Q: The target is a PEP-utilising enzyme mobile domain-containing protein from Candidatus Kuenenbacteria: MMMGIQLIKNWNNSMAKKETDLKGITASPGIVEGKVLIIKNPAKPVEPKRGCIIVTTFTTPVIALALTEAAGIICEKGGLTCHAAIIAREFNIPCIVGVKNTLKRLKNNQTIILDANKGKIYEA

The starting design is a 64-residue minibinder: GPLTPAERAARQARGRKMRRDLRELARLERLAETSPAARRRYERLERVLDRFFEEAAERDRRRQ

Structure prediction before any mutation:
């Protein structure tokens, strides 16, 4: 919560961050700012990378370890009982699911703000 | 409502075990291509993790 309050204050002291039209279902609450790591092929292993917001179409056992180290998780497919949502809740990681077109709209290494409390994504 | 300290500790312990099991699963996957024993261990561990996910989903439903 303190990070969310500080982000809100910084947002008000500069220019407003741009809200995207990307919207999803909250699977695990929280607000986090971080660089996007796009997993284009979830069937391929991904080394864990702390501090990134992982963006993927779906989850597999192969990428599950990387998800446990994420600062945030965004899934295009899946619902509240998918493996990504379960991992996010067990590790207290902000997560939204059912977010269509995220891989088309977000770029690898892009800095975003994930507001999983509202199911929304902002460009930094 | 918020988790009690005991419930939070239990969640953290489950998370540590899940991460250890996922690391082992990744290790076994690399070996399974050339080792039938590793493939059998991989499959057993995969079932353990499936049960973990099922139990986690049930815990989530009970809170609703």
């Amino acid at each position: 919560m303190m990070m969310g309050i500080q982000l809100i204050k910084n947002w008000n002291n500069s220019m407003a961050k741009k809200e995207t039209d990307l919207k999803g279902i909250t699977a695990s609450p929280g607000i986090v700012e971080g660089k996007v790591l796009i997993i284009k092929n979830p069937a391929k292993p991904v080394e864990p990378k702390r501090g990134c917001i992982i963006v993927t179409t779906f989850t597999t056992p192969v990428i599950a370890l990387a998800l446990t180290e994420a600062a945030g998780i965004i899934c295009e497919k899946g619902g509240l009982t998918c493996h990504a949502a379960i991992i996010a809740r067990e590790f207290n990681i902000p997560c939204i699911v059912g977010v269509k077109n995220t891989l088309k709209r977000l770029k690898n290494n892009q800095t975003i703000i994930l507001d999983a409390n509202k199911g929304k994504i902002y460009e930094a | 409502g918020p988790l009690t300290p005991a419930e939070r500790a239990a969640r953290q312990a489950r998370g540590r075990k899940m991460r250890r099991d996922l690391r082992e699963l990744a290790r076994l996957e690399r070996l399974a291509e050339t080792s039938p024993a590793a493939r059998r261990r991989y499959e057993r561990l995969e079932r353990v993790l499936d049960r973990f996910f099922e139990e986690a989903a049930e815990r989530d439903r009970r809170r609703q």

How does it sit on the target?

A: Two binder helices lie across a mostly helical patch. The binder's M18 rests on target F91, L22 on A64 and L65, and F53 on H83, I86 and I87. Around them, binder R14 and R59 form salt bridges with target E90, R19 and R23 with E69, and D60 with R89. Every structure and binding outcome here is a prediction from a modelled interface, with nothing measured.

Q: With that as the baseline, what does R14Q/L22Y/A56F do?

A: Binder R14 pairs with target E90, L22 touches A64 and L65, and A56 grazes I86 and E90. The predicted effect is strongly negative. No reliable pose emerges, so a lost salt bridge and crowding by the new rings are only possible causes.

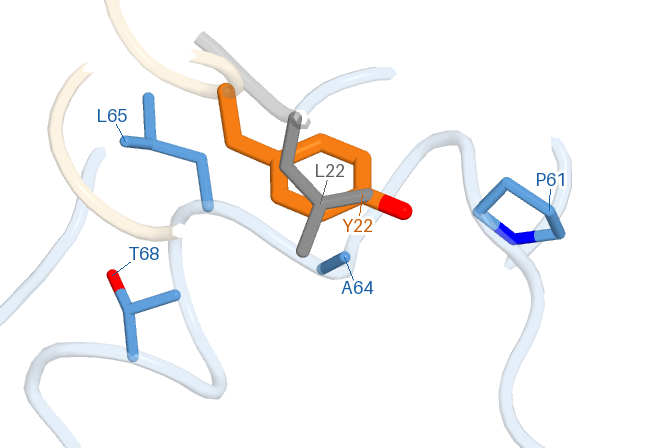
L22Y is shown near target P61, A64, L65 and T68, with the old side chain gray, the new one orange and target residues blue. Only one of the repeated predictions is pictured each time, with dashes for its possible hydrogen bonds; the text counts only contacts that most of the models share.

Q: What about E46M/F52R/F53N, on the second helix?

A: Of these, only F53 has steady target contacts, with H83, I86 and I87. The modelled interface deteriorates, and the binder's placement becomes uncertain. Putting polar asparagine against two isoleucines is a plausible cause, though the changes are not separated.

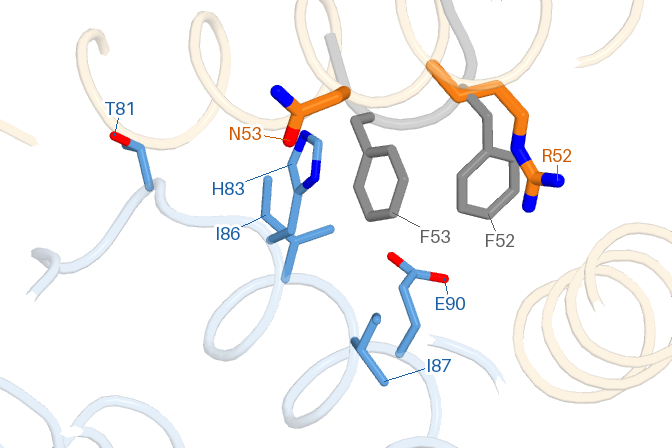
F53N and F52R are overlaid on the baseline pose beside target T81, H83, I86, I87 and E90.

Q: And A57L?

A: Binder A57, on the same helix, just brushes target I86. The change is predicted to be harmless. Leucine reaches target T81 and I86, and binder M18 picks up I87, but the added contact brings no clear benefit, so the baseline stays.

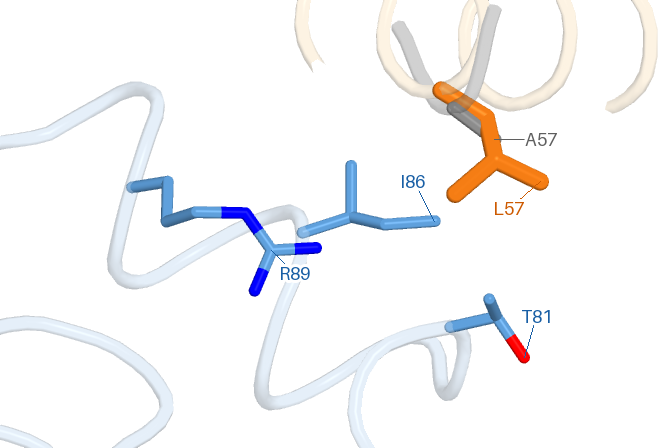
A57L is shown with target T81, I86 and R89.

Q: How does F53I fare?

A: The original ring lies against target H83, I86 and I87. Replacing it is predicted to be harmful. Isoleucine meets the same residues, which suggests that a broad, flat ring fits them better than a smaller, branched side chain.

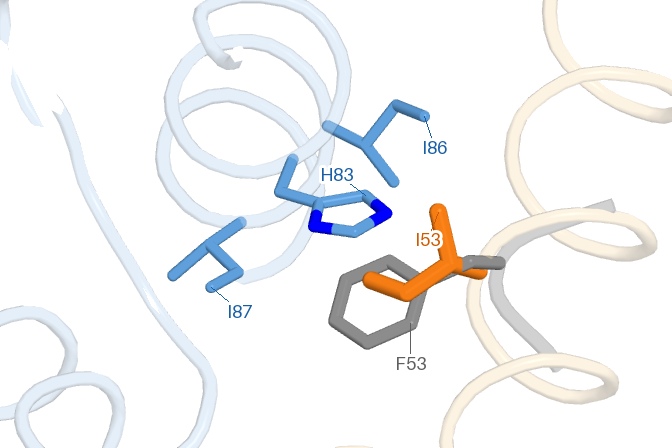
F53I appears beside target H83, I86 and I87.

Q: What happens with L22F/R23I/F52V?

A: On the first helix, L22 touches target A64 and L65, while R23 touches L65 and pairs with E69. Binder F52 has no steady partner. The modelled interface improves greatly, and this design becomes the baseline. F22 spans target A64, T68, I87 and F91, I23 keeps L65 without the salt bridge, and V52 stays off the interface. Binder R11 gains packing with R89 and M18 with E90, while R19 trades a hydrogen bond to T68 for packing. The ring may fill a hydrophobic hollow, although this design alone cannot assign credit.

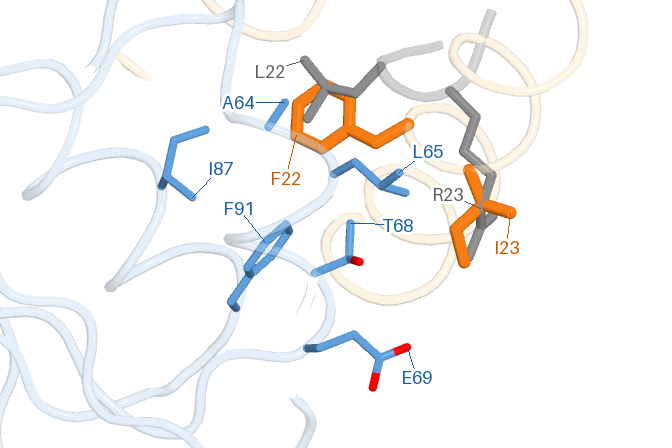
L22F and R23I are shown with target A64, L65, T68, E69, I87 and F91.

Q: From there, what does R11L/A56H/A57W do?

A: Binder R11 hydrogen-bonds to the backbone of target R89 and lies along R89 and E90. Binder A56 now touches E90, and A57 touches I86. Together the changes are predicted to be very harmful, leaving no dependable pose. Leucine's side chain cannot make that hydrogen bond, and the rings may be too bulky where alanines sat.

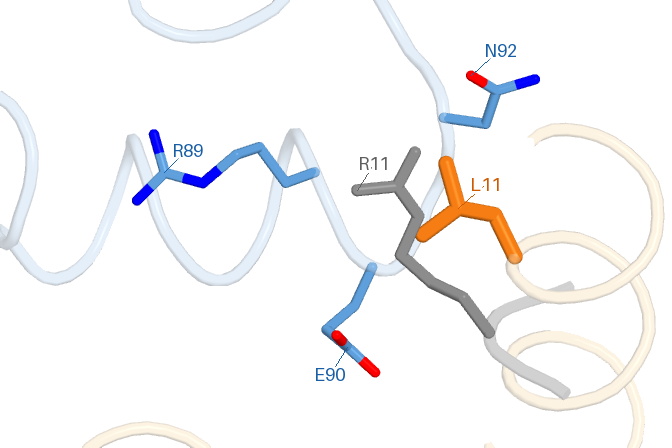
R11L is overlaid on the baseline pose near target R89, E90 and N92.

Q: What if F22L restores the leucine?

A: Binder F22 contacts target A64, T68, I87 and F91. The modelled interface deteriorates sharply. Leucine keeps A64 and T68 but loses I87 and F91. This isolates the ring's contribution, which probably comes from bridging the two helical stretches of the target.

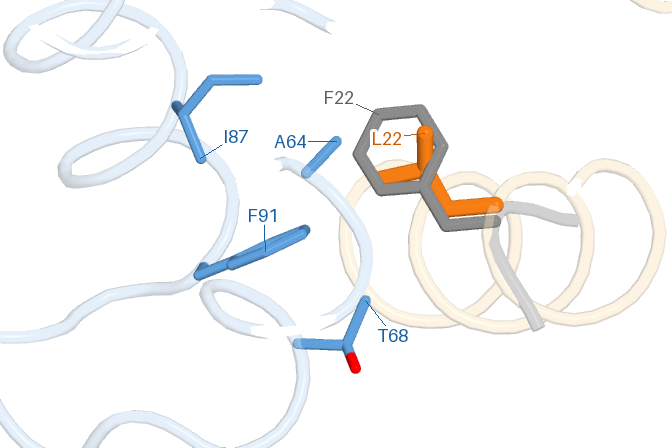
F22L is shown among target A64, T68, I87 and F91.

Q: And R14H?

A: R14, on the binder's first helix, makes a salt bridge with target E90. The predicted effect is strongly negative, with no trustworthy placement. Histidine is shorter and mostly uncharged, so it probably cannot sustain the pairing. The earlier design containing R14Q fits that reading.

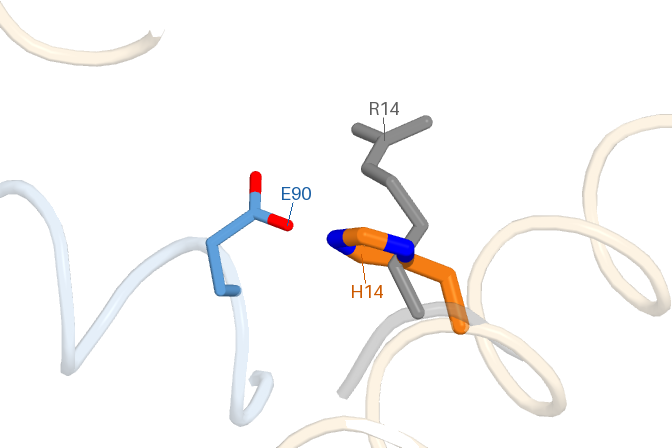
R14H is overlaid on the baseline pose next to target E90.

Q: What about R19N?

A: Binder R19 lies against target T68 and F91 and hydrogen-bonds to the backbone of both. Asparagine here is predicted to be very harmful. The pose is too uncertain to read contacts from, but a short amide likely lacks arginine's reach.

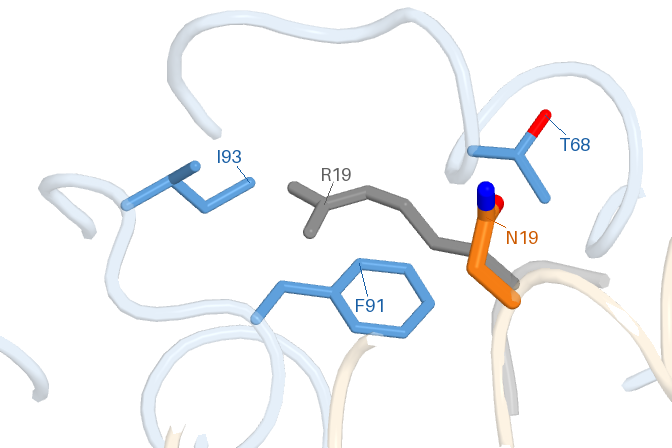
R19N is overlaid on the baseline pose with target T68, F91 and I93.

Q: How does R11Q fare?

A: Binder R11 bonds to the backbone of target R89 and rests on R89 and E90. The predicted effect is positive, and Q11 joins the baseline. Glutamine keeps the hydrogen bond without the packing. Binder R14 now presses against E90, M18 against I87 and L25 against P61, while R19 loses its bond to F91, A56 leaves E90 and A57 leaves I86. Removing a positive charge beside target R89 may let the binder settle better.

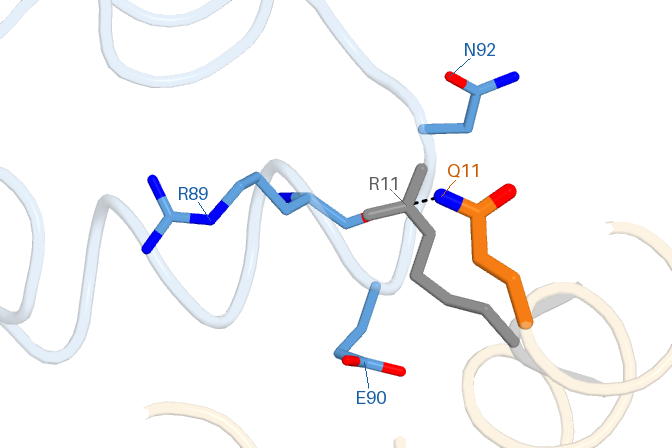
R11Q is shown with target R89, E90 and N92.

Q: What does Q11R/F53L/A57L do?

A: Binder Q11 bonds to the backbone of target R89, F53 covers H83, I86 and I87, and A57 now touches T81. The modelled interface deteriorates greatly. R11 lies on R89 and E90 without the hydrogen bond, L53 keeps only I87, and L57 adds I86. Several neighboring contacts revert to their earlier pattern, and binder F22 loses T68. The cost may be shared among the changes.

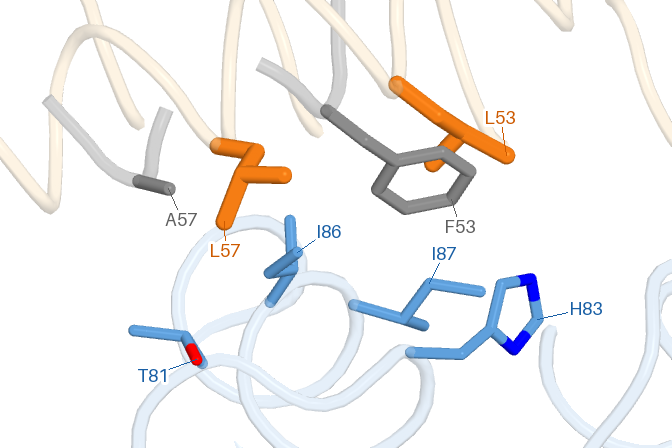
F53L and A57L appear with target T81, H83, I86 and I87.

Q: And A57L alone on this baseline?

A: The alanine rests on target T81. This time the change is predicted to be harmful. Leucine touches T81 and I86, just as it did when harmless in the starting design, so the contacts do not explain the difference.

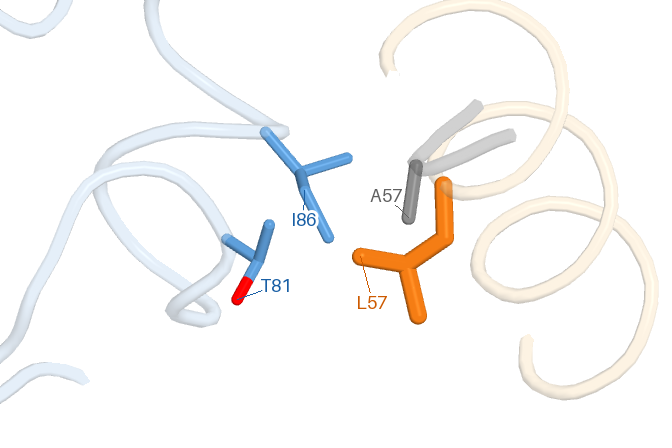
A57L is shown beside target T81 and I86.

Q: What about F53L alone?

A: Binder F53 sits on target H83, I86 and I87. The predicted effect is negative. Leucine holds only I87. Binder A56 and A57 regain E90 and I86, but R14, M18 and L25 lose their packing with E90, I87 and P61. The smaller side chain seems to alter how both helices sit.

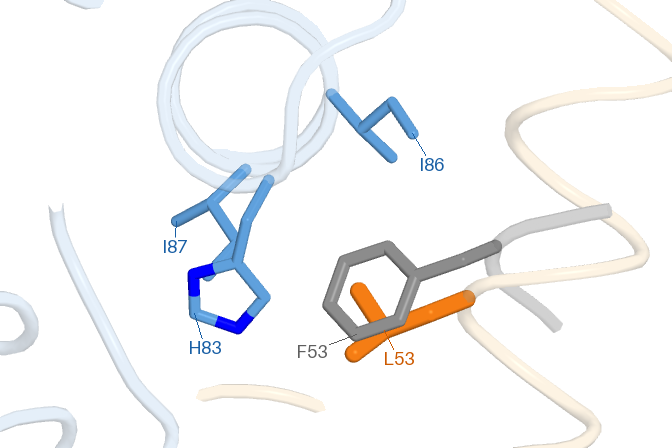
F53L is shown against target H83, I86 and I87.

Q: What happens with E29R?

A: E29, toward the end of the binder's first helix, only skims target V62. The change is predicted to be helpful and is carried into the baseline. Arginine settles against V62 with no new salt bridge, so the benefit may come from the hydrocarbon part of its long side chain covering the valine.

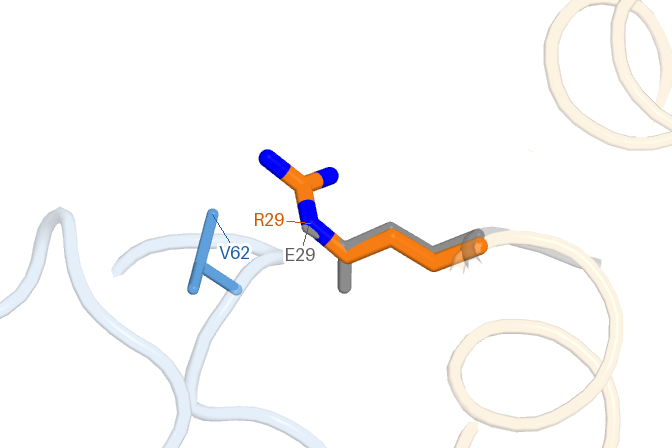
E29R appears next to target V62.

Q: And L25Y?

A: Binder L25, a turn earlier, touches target P61. With tyrosine, the modelled interface deteriorates. It still touches P61, so the contacts offer no clear cause, though the larger, more polar ring may fit less comfortably.

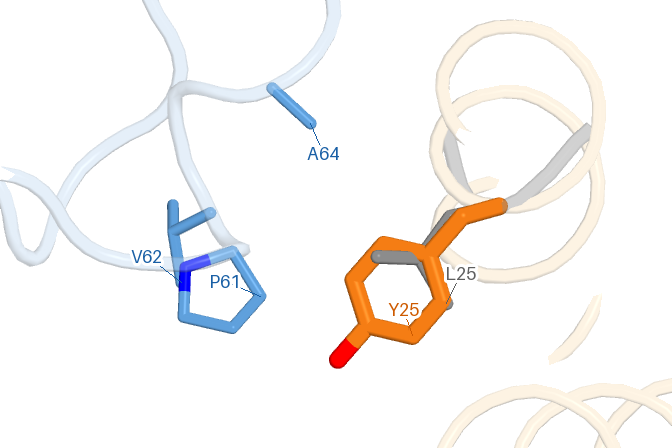
L25Y is shown with target P61, V62 and A64.

Q: How does L3M/Q11R/F53L fare?

A: L3 lies in a binder loop with no steady partner, Q11 bonds to the backbone of target R89, and F53 covers H83, I86 and I87. The predicted effect is about neutral, and the baseline stays. M3 also lacks a partner, R11 touches E90, and L53 keeps H83 and I86. Binder E46 gains P61, A57 gains I86, and A56 moves from I86 to E90. These shifts might compensate, but it is unclear why two residues disfavored earlier are tolerated here.

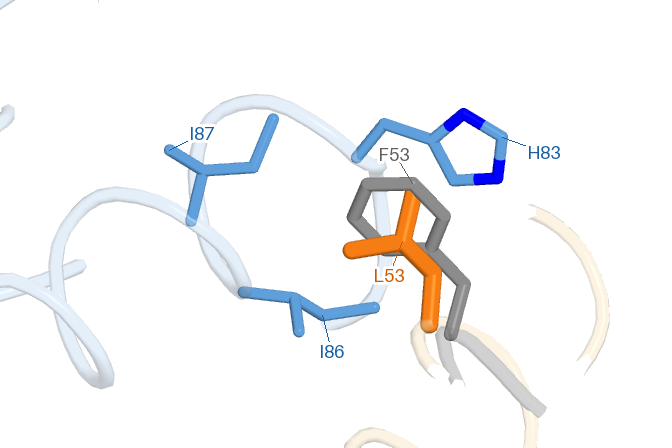
F53L is drawn with target H83, I86 and I87.

Q: Which design is best overall?

A: The one carrying R11Q/L22F/R23I/E29R/F52V, whose modelled interface is confident and greatly improved over the start: GPLTPAERAAQQARGRKMRRDFIELARLRRLAETSPAARRRYERLERVLDRVFEEAAERDRRRQ

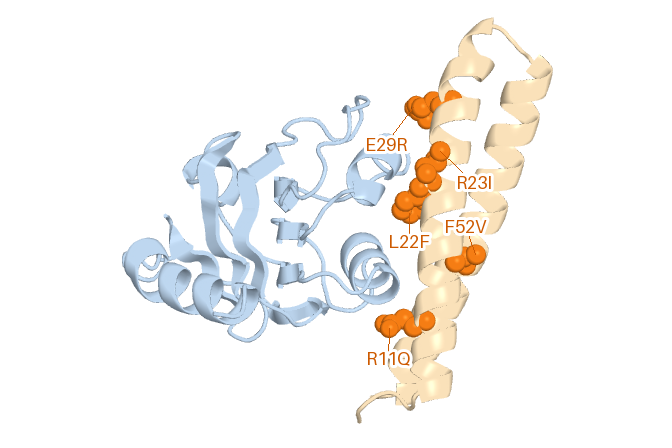
The whole final complex is shown with the target pale blue, the binder pale orange and side chains that differ from the start as orange spheres.

Q: What does this target want from a binder?

A: The predictions favor a hydrophobic center, with binder F22 reaching from target A64 and T68 to I87 and F91, M18 alongside, and F53 over H83, I86 and I87. Binder I23 and A26 cover L65, while L25 and R29 extend the contact to P61 and V62. The separate value of I23 and V52 is unknown.

Around that center, they favor long polar side chains on the binder: arginine at 14 for target E90, arginine at 19 for the T68 backbone, and glutamine at 11 for the R89 backbone. Binder R59 and D60 keep their salt bridges to E90 and R89, though neither is varied.

They argue against shortening binder R14 or R19, leucine at 22, tyrosine at 25, and extra bulk at 56 and 57, where alanine suffices, although 56 changes only in combination. Phenylalanine is the safer choice at 53, where leucine is tolerated in just one setting.